The starting design was a nanobody of 119 residues, modelled against the archaeal protein Pcc1.

Target sequence: MSSAPEAPKVRCTLRIEFPSNEEATRVHRAVELDNQGYVSTKVEGDAILAEIEASSLNSLLHTLDDLLSCTTLAEKIVTKKN

Starting nanobody: QVQLVESGGGLVQAGGSLRLSCAASGSIDIILQMGWYRQAPGKQRELVATITLLGRIIYADSVKGRFTISRDNAKNTVYLQMNSLKPEDTAVYYCRHTILTSGTVRMYWGQGTQVTVSS

Computed backbone of the complex, before any changes:
Amino acid sequence: MSSAPEAPKVRCTLRIEFPSNEEATRVHRAVELDNQGYVSTKVEGDAILAEIEASSLNSLLHTLDDLLSCTTLAEKIVTKKN
Amino acid sequence: QVQLVESGGGLVQAGGSLRLSCAASGSIDIILQMGWYRQAPGKQRELVATITLLGRIIYADSVKGRFTISRDNAKNTVYLQMNSLKPEDTAVYYCRHTILTSGTVRMYWGQGTQVTVSS
Repeated sequence: MSSAPEAPKVRCTLRIEFPSNEEATRVHRAVELDNQGYVSTKVEGDAILAEIEASSLNSLLHTLDDLLSCTTLAEKIVTKKN
Repeated sequence: QVQLVESGGGLVQAGGSLRLSCAASGSIDIILQMGWYRQAPGKQRELVATITLLGRIIYADSVKGRFTISRDNAKNTVYLQMNSLKPEDTAVYYCRHTILTSGTVRMYWGQGTQVTVSS
């Protein structure tokens, strides 16, 4: 009896660029706490690279919408440090 | 190839209004997020407002209640209605779109439009 989920049907990659590695790292930490098992993120230089897997296009768009919203909120908070 | 073109900037008196537009053209499957950033002389570029495909909106605190972002997906265009303008709103305004094409999501920037608010 398999307990593994079905293989994902759609995938995409995302590169989010920031003014500096410090900003990318701070945003990544904020976003990483909310990551689900079908989203993987890492810092590369001044950017966050994300890989997203989903069972459908609609699920992919919803996941991307959430990721972009969380990233933008984190960006807003990071730039308001004081 | 994707190009973003801003329009609607200019010189306006304090208390006045302007409406910015940014149209995207080229090879576009889906625009996942549209947004506006601004940069005043000697300052870092800062977030003004964003709107996602599913309608989630984020504003900078300094513009809440005065600025309204909206998007027209059929025209691949984002708008920024700027009311009750203040001299501190003076900046170059840039649009930024996050666009999905062929399984890859990339960010694109416009060239910017100047907004100058005189006291």

Residues are numbered sequentially along each chain, without an antibody numbering scheme. All structures and changes in binding came from computation, and none from measurement.

The nanobody lay across a helix and a neighbouring strand. Its CDR1 and CDR2 loops covered the target's helical face, including Leu61, Asp65, Leu68 and Thr72, while its framework reached target Glu75 and Lys76. CDR3 ran beside the strand, where binder Gly103 and Val105 formed backbone hydrogen bonds with target Thr13. Each variant was made from the best design so far, called the template.

## Variant 1: Leu32 to Val, Leu53 to Arg

Mutating binder Leu32 to Val in CDR1 and Leu53 to Arg in CDR2 improved predicted binding, and the variant became the template. Val32 kept target Leu68 but no longer reached Leu64. Arg53 only grazed target Leu61 and Asp65, whereas leucine had rested against Leu61, and binder Ile30 also lost Leu61. These thinner contacts did not explain the gain.

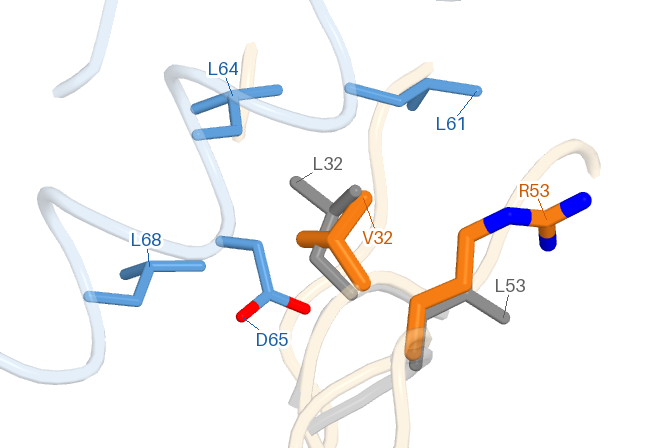
Leu32 to Val and Leu53 to Arg, with old side chains gray, new ones orange, and target Leu61, Leu64, Asp65 and Leu68 blue. Dashes in these pictures mark polar contacts in a single prediction; the text goes by what most predictions agree on, which may be fewer bonds.

## Variant 2: Gly103 to Trp, Met107 to Gln

With Gly103 to Trp and Met107 to Gln in CDR3, the variant outperformed the template in silico, and both mutations were kept. Trp103 preserved the backbone bond to target Thr13 and added contacts with Val10, Leu57 and Leu60. Gln107 met target Ile16 as methionine had, and binder Ile30 regained target Leu61. Covering a hydrophobic patch with the indole ring plausibly helped, though neither mutation was tried alone.

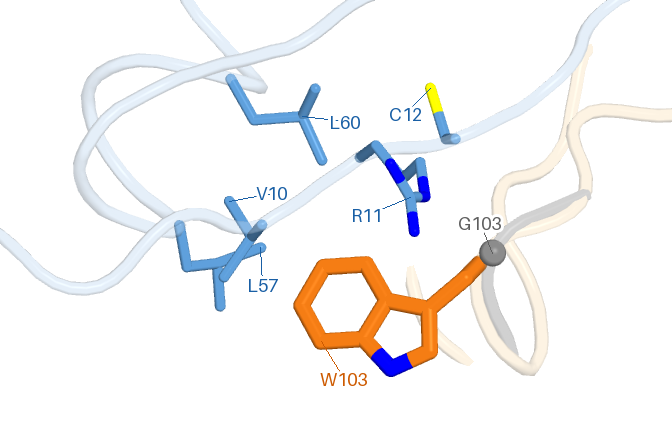
Gly103 to Trp, with target Val10, Arg11, Cys12, Leu57 and Leu60.

## Variant 3: Thr101 to Ser, Gln107 to Phe

Predicted binding was reduced by Thr101 to Ser and Gln107 to Phe in CDR3, so the template stood. Position 101 had no stable target contact with either residue. Phe107 kept target Ile16 and added Phe18, while binder Ile30 lost target Leu61. The contacts gave no clear cause for the decline.

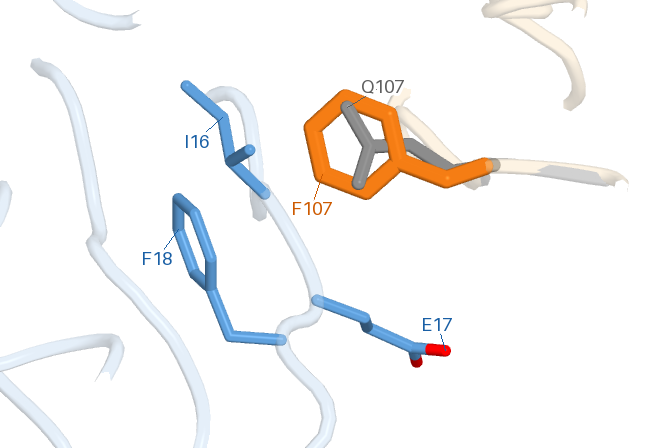
Gln107 to Phe near target Ile16, Glu17 and Phe18, with the old binder laid onto the new pose.

## Variant 4: Ile58 to Leu, Thr98 to Ser

Ile58 to Leu in CDR2 and Thr98 to Ser in CDR3 made the nanobody far less likely to bind, by the model, and were discarded. Ile58 had spanned target Ser69, Thr72 and Leu73, but leucine reached only Leu73. Ser98, lacking threonine's methyl group, lost target Leu68. Binder Trp103 also left target Val10 and moved its backbone bond from Thr13 to Arg15. These conservative mutations apparently loosened the fit, despite a new salt bridge from binder Arg96 to target Glu75.

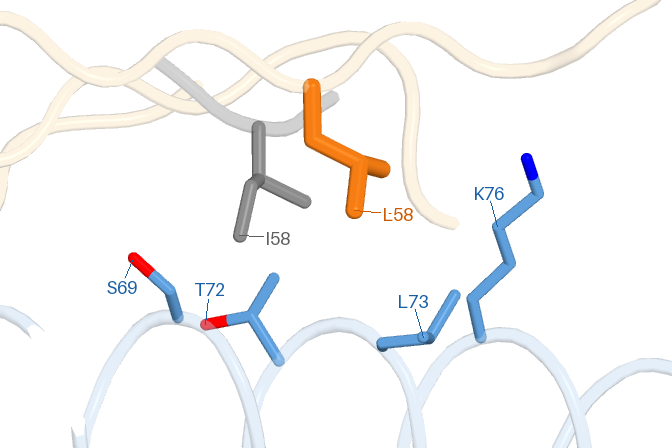
Ile58 to Leu, with target Ser69, Thr72, Leu73 and Lys76.

## Variant 5: Thr98 to Phe

The single CDR3 mutation Thr98 to Phe improved predicted binding and was carried forward. Threonine had contacted only target Leu68 on the helix, whereas the ring also reached Leu14 and Ile16 on the strand. A large nonpolar side chain probably filled the space between these elements. Binder Gln107 meanwhile traded target Ile16 for hydrogen bonds to Glu17, and binder Arg56 settled against target Ser69.

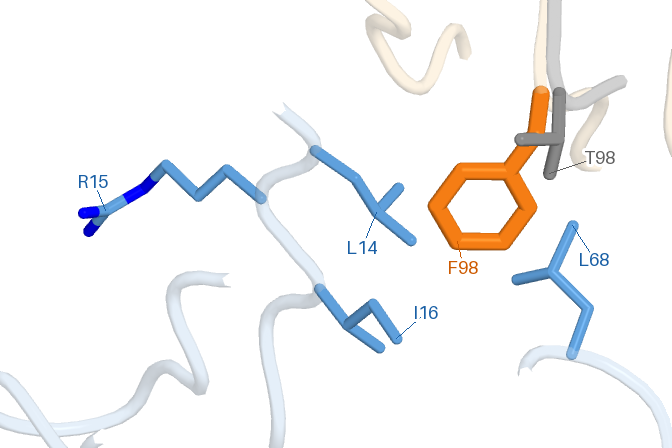
Thr98 to Phe, with target Leu14, Arg15, Ile16 and Leu68.

## Variant 6: Tyr59 to Leu

Changing Tyr59 to Leu in CDR2 left predicted binding essentially unchanged, and the template kept tyrosine. Both residues hydrogen-bonded to target Lys76 through their backbone, an interaction that did not require the aromatic ring.

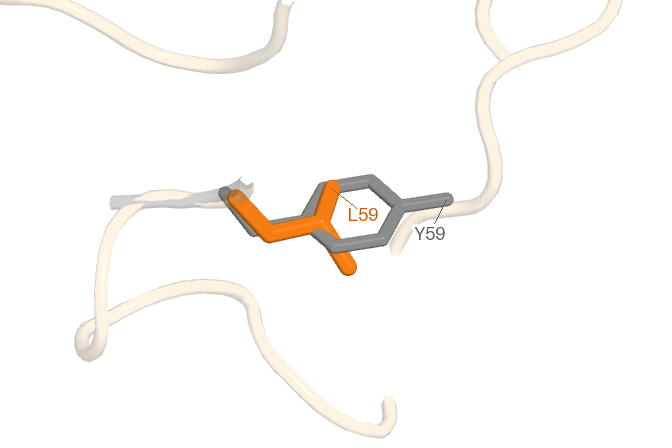
Tyr59 to Leu, with no target residue close enough to be drawn.

## Variant 7: Leu54 to Ser

A variant carrying Leu54 to Ser in CDR2 roughly matched the template in silico and was not adopted. Leucine had lain against target His62 and Asp65. Serine gave up that packing, but kept the backbone bond to Asp65 and added a hydrogen bond from its hydroxyl. The polar gain may have offset the lost surface.

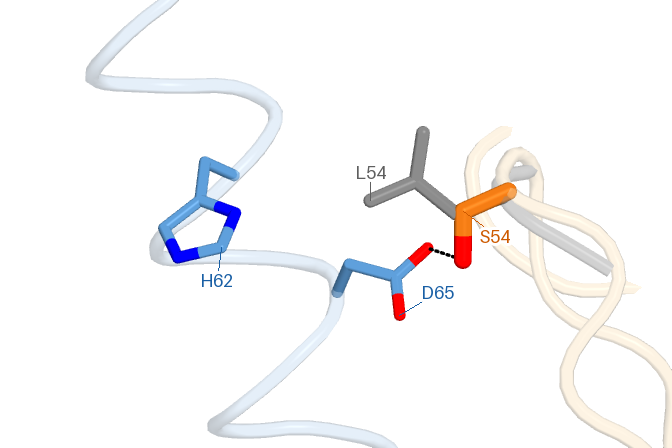
Leu54 to Ser, with target His62 and Asp65.

## Variant 8: Tyr59 to Lys

With Tyr59 to Lys, the nanobody was about as likely to bind, by the model, and tyrosine again stayed. The backbone bond to target Lys76 persisted. Even a positive charge was tolerated, presumably because this CDR2 side chain lay clear of the target.

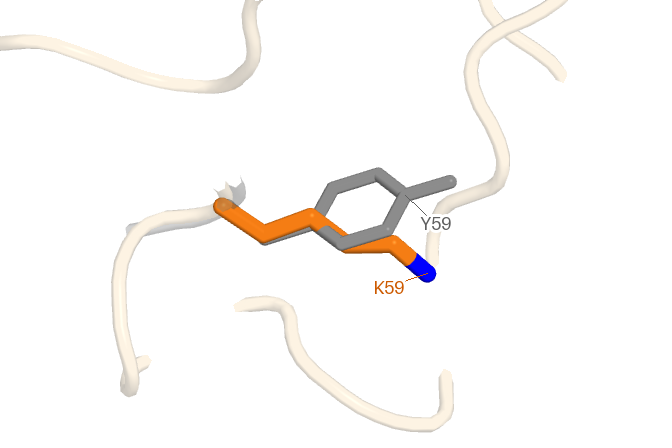
Tyr59 to Lys, with no target residue near enough to be shown.

## Variant 9: Arg53 to Met, Phe98 to Met

Arg53 to Met in CDR2 and Phe98 to Met in CDR3 sharply reduced predicted binding and were dropped. Arg53 had come to rest against target Leu61 in the template, while Met53 only brushed Leu61 and Asp65. Met98 held target Leu68 but lost Leu14 and Ile16. The nanobody shifted, and its Trp103 left target Val10. Flexible methionine may have been a poor substitute for the flat ring, although the mutation at 53 could have contributed.

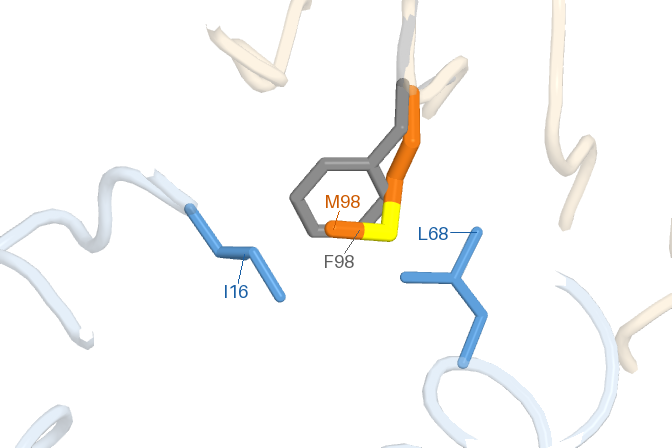
Phe98 to Met near target Ile16 and Leu68, with the old binder laid onto the new pose.

## Variant 10: Leu54 to Phe

Predicted binding hardly moved with Leu54 to Phe in CDR2, so leucine remained. The ring kept the contacts with target His62 and Asp65 and extended to Leu61. Leucine, serine and phenylalanine all preserved the backbone bond to target Asp65, which may have mattered more than side-chain size.

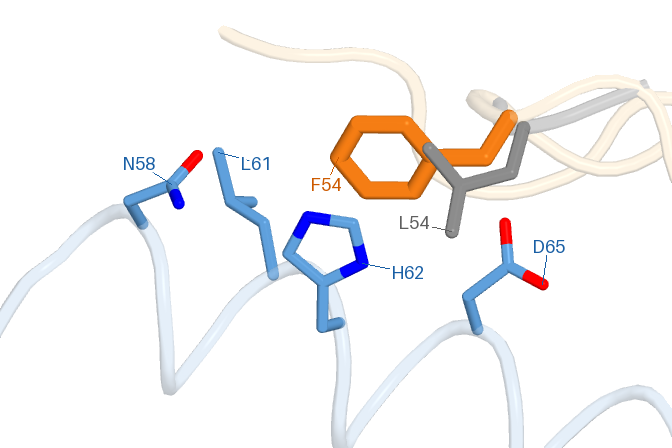
Leu54 to Phe, with target Asn58, Leu61, His62 and Asp65.

## Variant 11: Gln33 to Asn, Leu100 to Ile

The variant combining Gln33 to Asn in CDR1 with Leu100 to Ile in CDR3 greatly underperformed in silico and was set aside. Asparagine, a methylene shorter, kept target Leu68 but lost the hydrogen bond to Thr72. Leu100 had lightly touched target Cys12, Leu57, Leu60, Leu61 and Leu64, whereas isoleucine leaned on Leu14. The pose moved, with binder Phe98 losing target Leu14 and Ile16, and binder Trp103 losing target Val10. Either the shorter reach or the altered branching could have been responsible.

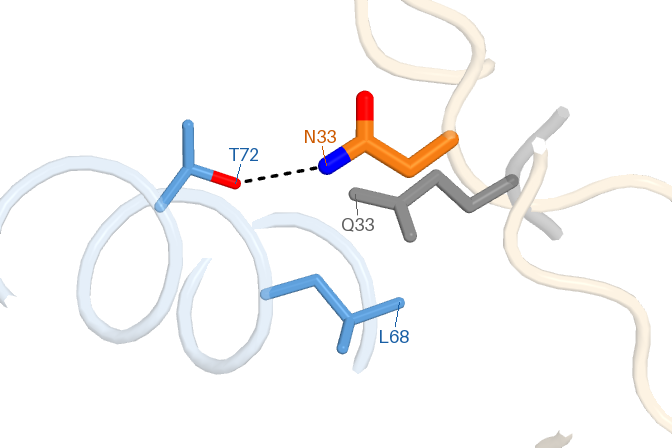
Gln33 to Asn, with target Leu68 and Thr72.

## Variant 12: Ile30 to Val

Shortening Ile30 to Val in CDR1 made little difference to predicted binding, and the template was retained. Valine kept target Leu61 but lost Leu57, suggesting that this part of the contact contributed little.

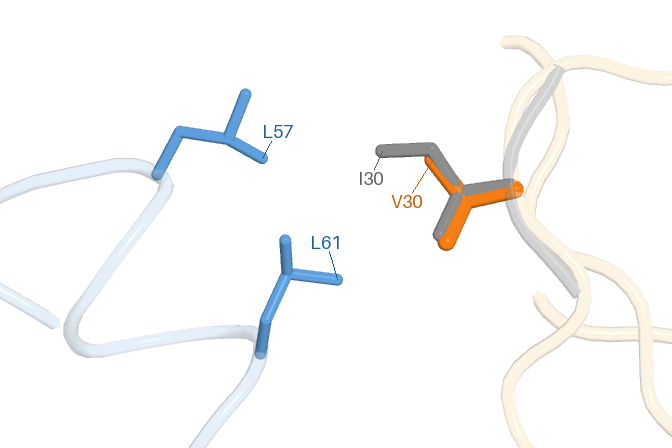
Ile30 to Val, with target Leu57 and Leu61.

## Variant 13: Phe98 to Thr, Gln107 to Phe

By the model, Phe98 to Thr with Gln107 to Phe made binding much less likely, and neither CDR3 mutation was kept. Thr98 retained only target Leu68. Phe107 lay against target Ile16, Glu17 and Phe18 but could not make glutamine's hydrogen bonds to Glu17. Binder Ile30 and Trp103 lost target Leu61 and Leu57, respectively. A ring at 107 apparently could not replace one at 98, even with new framework contacts to target Thr79 and Asn82.

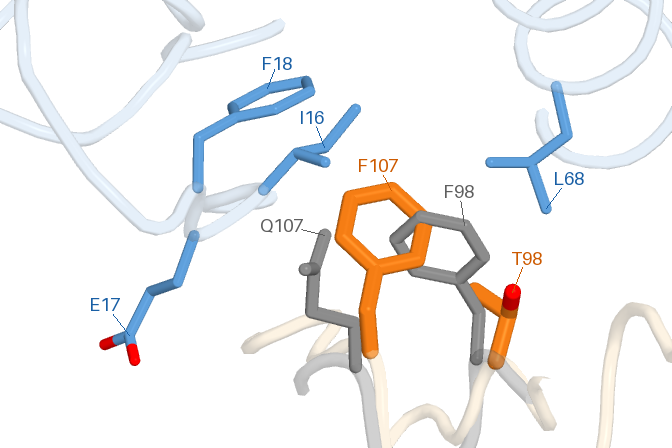
Gln107 to Phe and Phe98 to Thr near target Ile16, Glu17, Phe18 and Leu68, with the old binder laid onto the new pose.

## Variant 14: Thr50 to His, Thr52 to Ser

Mutating Thr50 to His and Thr52 to Ser in CDR2 greatly reduced predicted binding, so both threonines stayed. His50 still contacted target Thr72, and Ser52 kept the hydrogen bond to target Asp65 without threonine's packing. The nanobody changed position, losing the bonds from its Gln33 to target Thr72 and from its Leu54 backbone to target Asp65. Histidine may have crowded the helix, but its effect could not be separated from serine's.

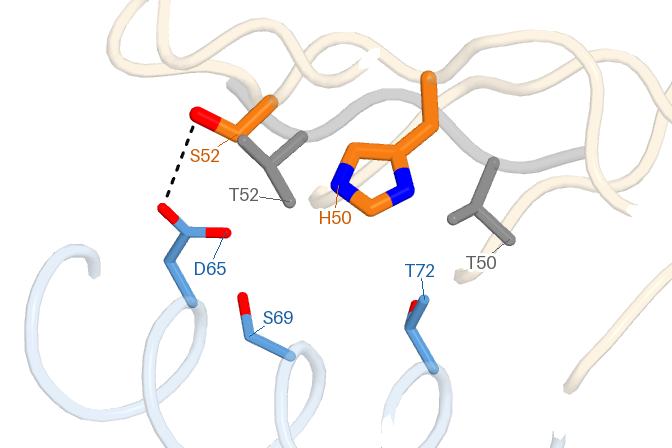
Thr52 to Ser and Thr50 to His, with target Asp65, Ser69 and Thr72.

## Variant 15: Leu100 to Ser

Leu100 to Ser, alone in CDR3, underperformed by a wide margin in silico and was rejected. Leucine had only skimmed the hydrophobic surface around target Leu60 and Leu64, and serine made no lasting contact. The pose changed, and binder Ile30, Ile58 and Phe98 lost target Leu61, Ser69 and Leu14, respectively. Leu100 probably braced the loop or shielded nonpolar surface, a role that its light contacts understated.

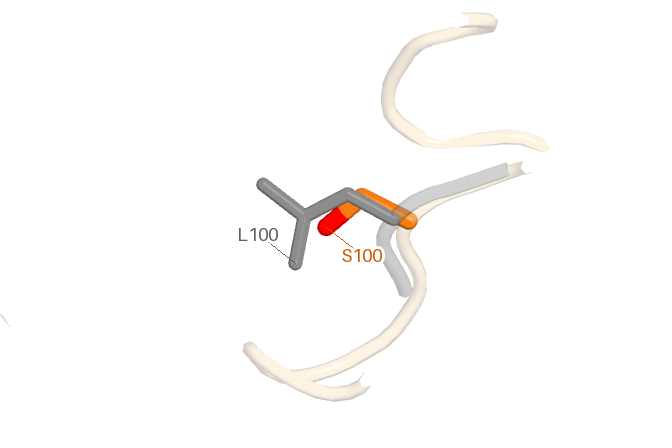
Leu100 to Ser, with the old binder laid onto the new pose and no target residue close enough to be drawn.

## Variant 16: Arg56 to Tyr

Predicted binding was about the same after Arg56 to Tyr in CDR2, and the template stood. Arginine had rested on target Ser69, while tyrosine made only glancing contact with Asp65 and Ser69. Arginine's original salt bridge to target Asp66 was already absent from the template, which may explain why its charge was dispensable.

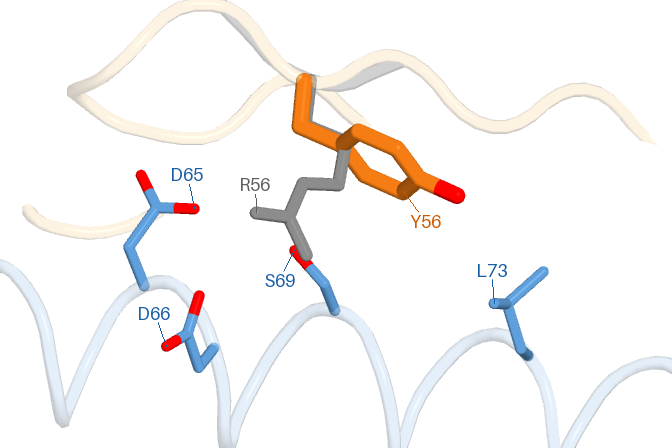
Arg56 to Tyr, with target Asp65, Asp66, Ser69 and Leu73.

## The final design and what the target favored

Variant 5 was the best design overall and far outperformed the start in silico. It carried Leu32 to Val, Leu53 to Arg, Thr98 to Phe, Gly103 to Trp and Met107 to Gln.

Final nanobody: QVQLVESGGGLVQAGGSLRLSCAASGSIDIIVQMGWYRQAPGKQRELVATITRLGRIIYADSVKGRFTISRDNAKNTVYLQMNSLKPEDTAVYYCRHFILTSWTVRQYWGQGTQVTVSS

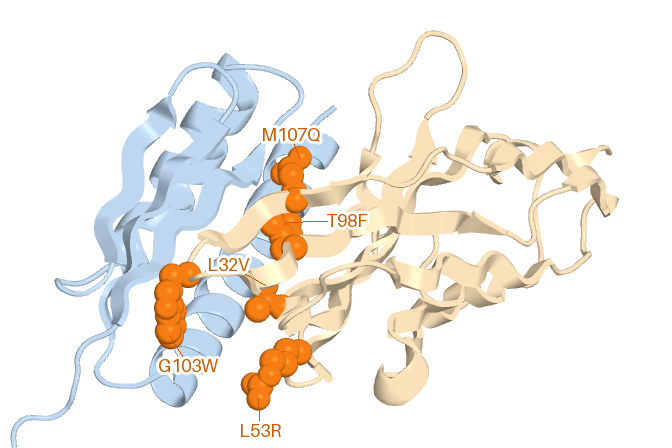
The final complex, with the target pale blue, the binder pale orange and the side chains that differ from the start as orange spheres.

The predictions favored a CDR3 that paired its backbone with target Thr13 and covered the hydrophobic surface between strand and helix. Single mutations supported a large aromatic residue at binder position 98 and a nonpolar leucine at 100. Paired mutations pointed less directly to tryptophan at 103 and glutamine at 107, whose amide could bond to target Glu17.

Along the helix, the favored binder kept Gln33 long enough to bond to target Thr72, compact threonines at 50 and 52, and the branched Ile58. Binder positions 30, 54, 56 and 59 tolerated the substitutions tried, without a predicted gain.

The predictions disfavored serine at 100, along with combinations that removed the ring at 98, put phenylalanine at 107, or reshaped the helix contacts at 33, 50, 52 and 58. Several of those variants gained contacts elsewhere and still declined, so the model seemed to favor holding helix and strand together in the established pose over simply touching more of the target.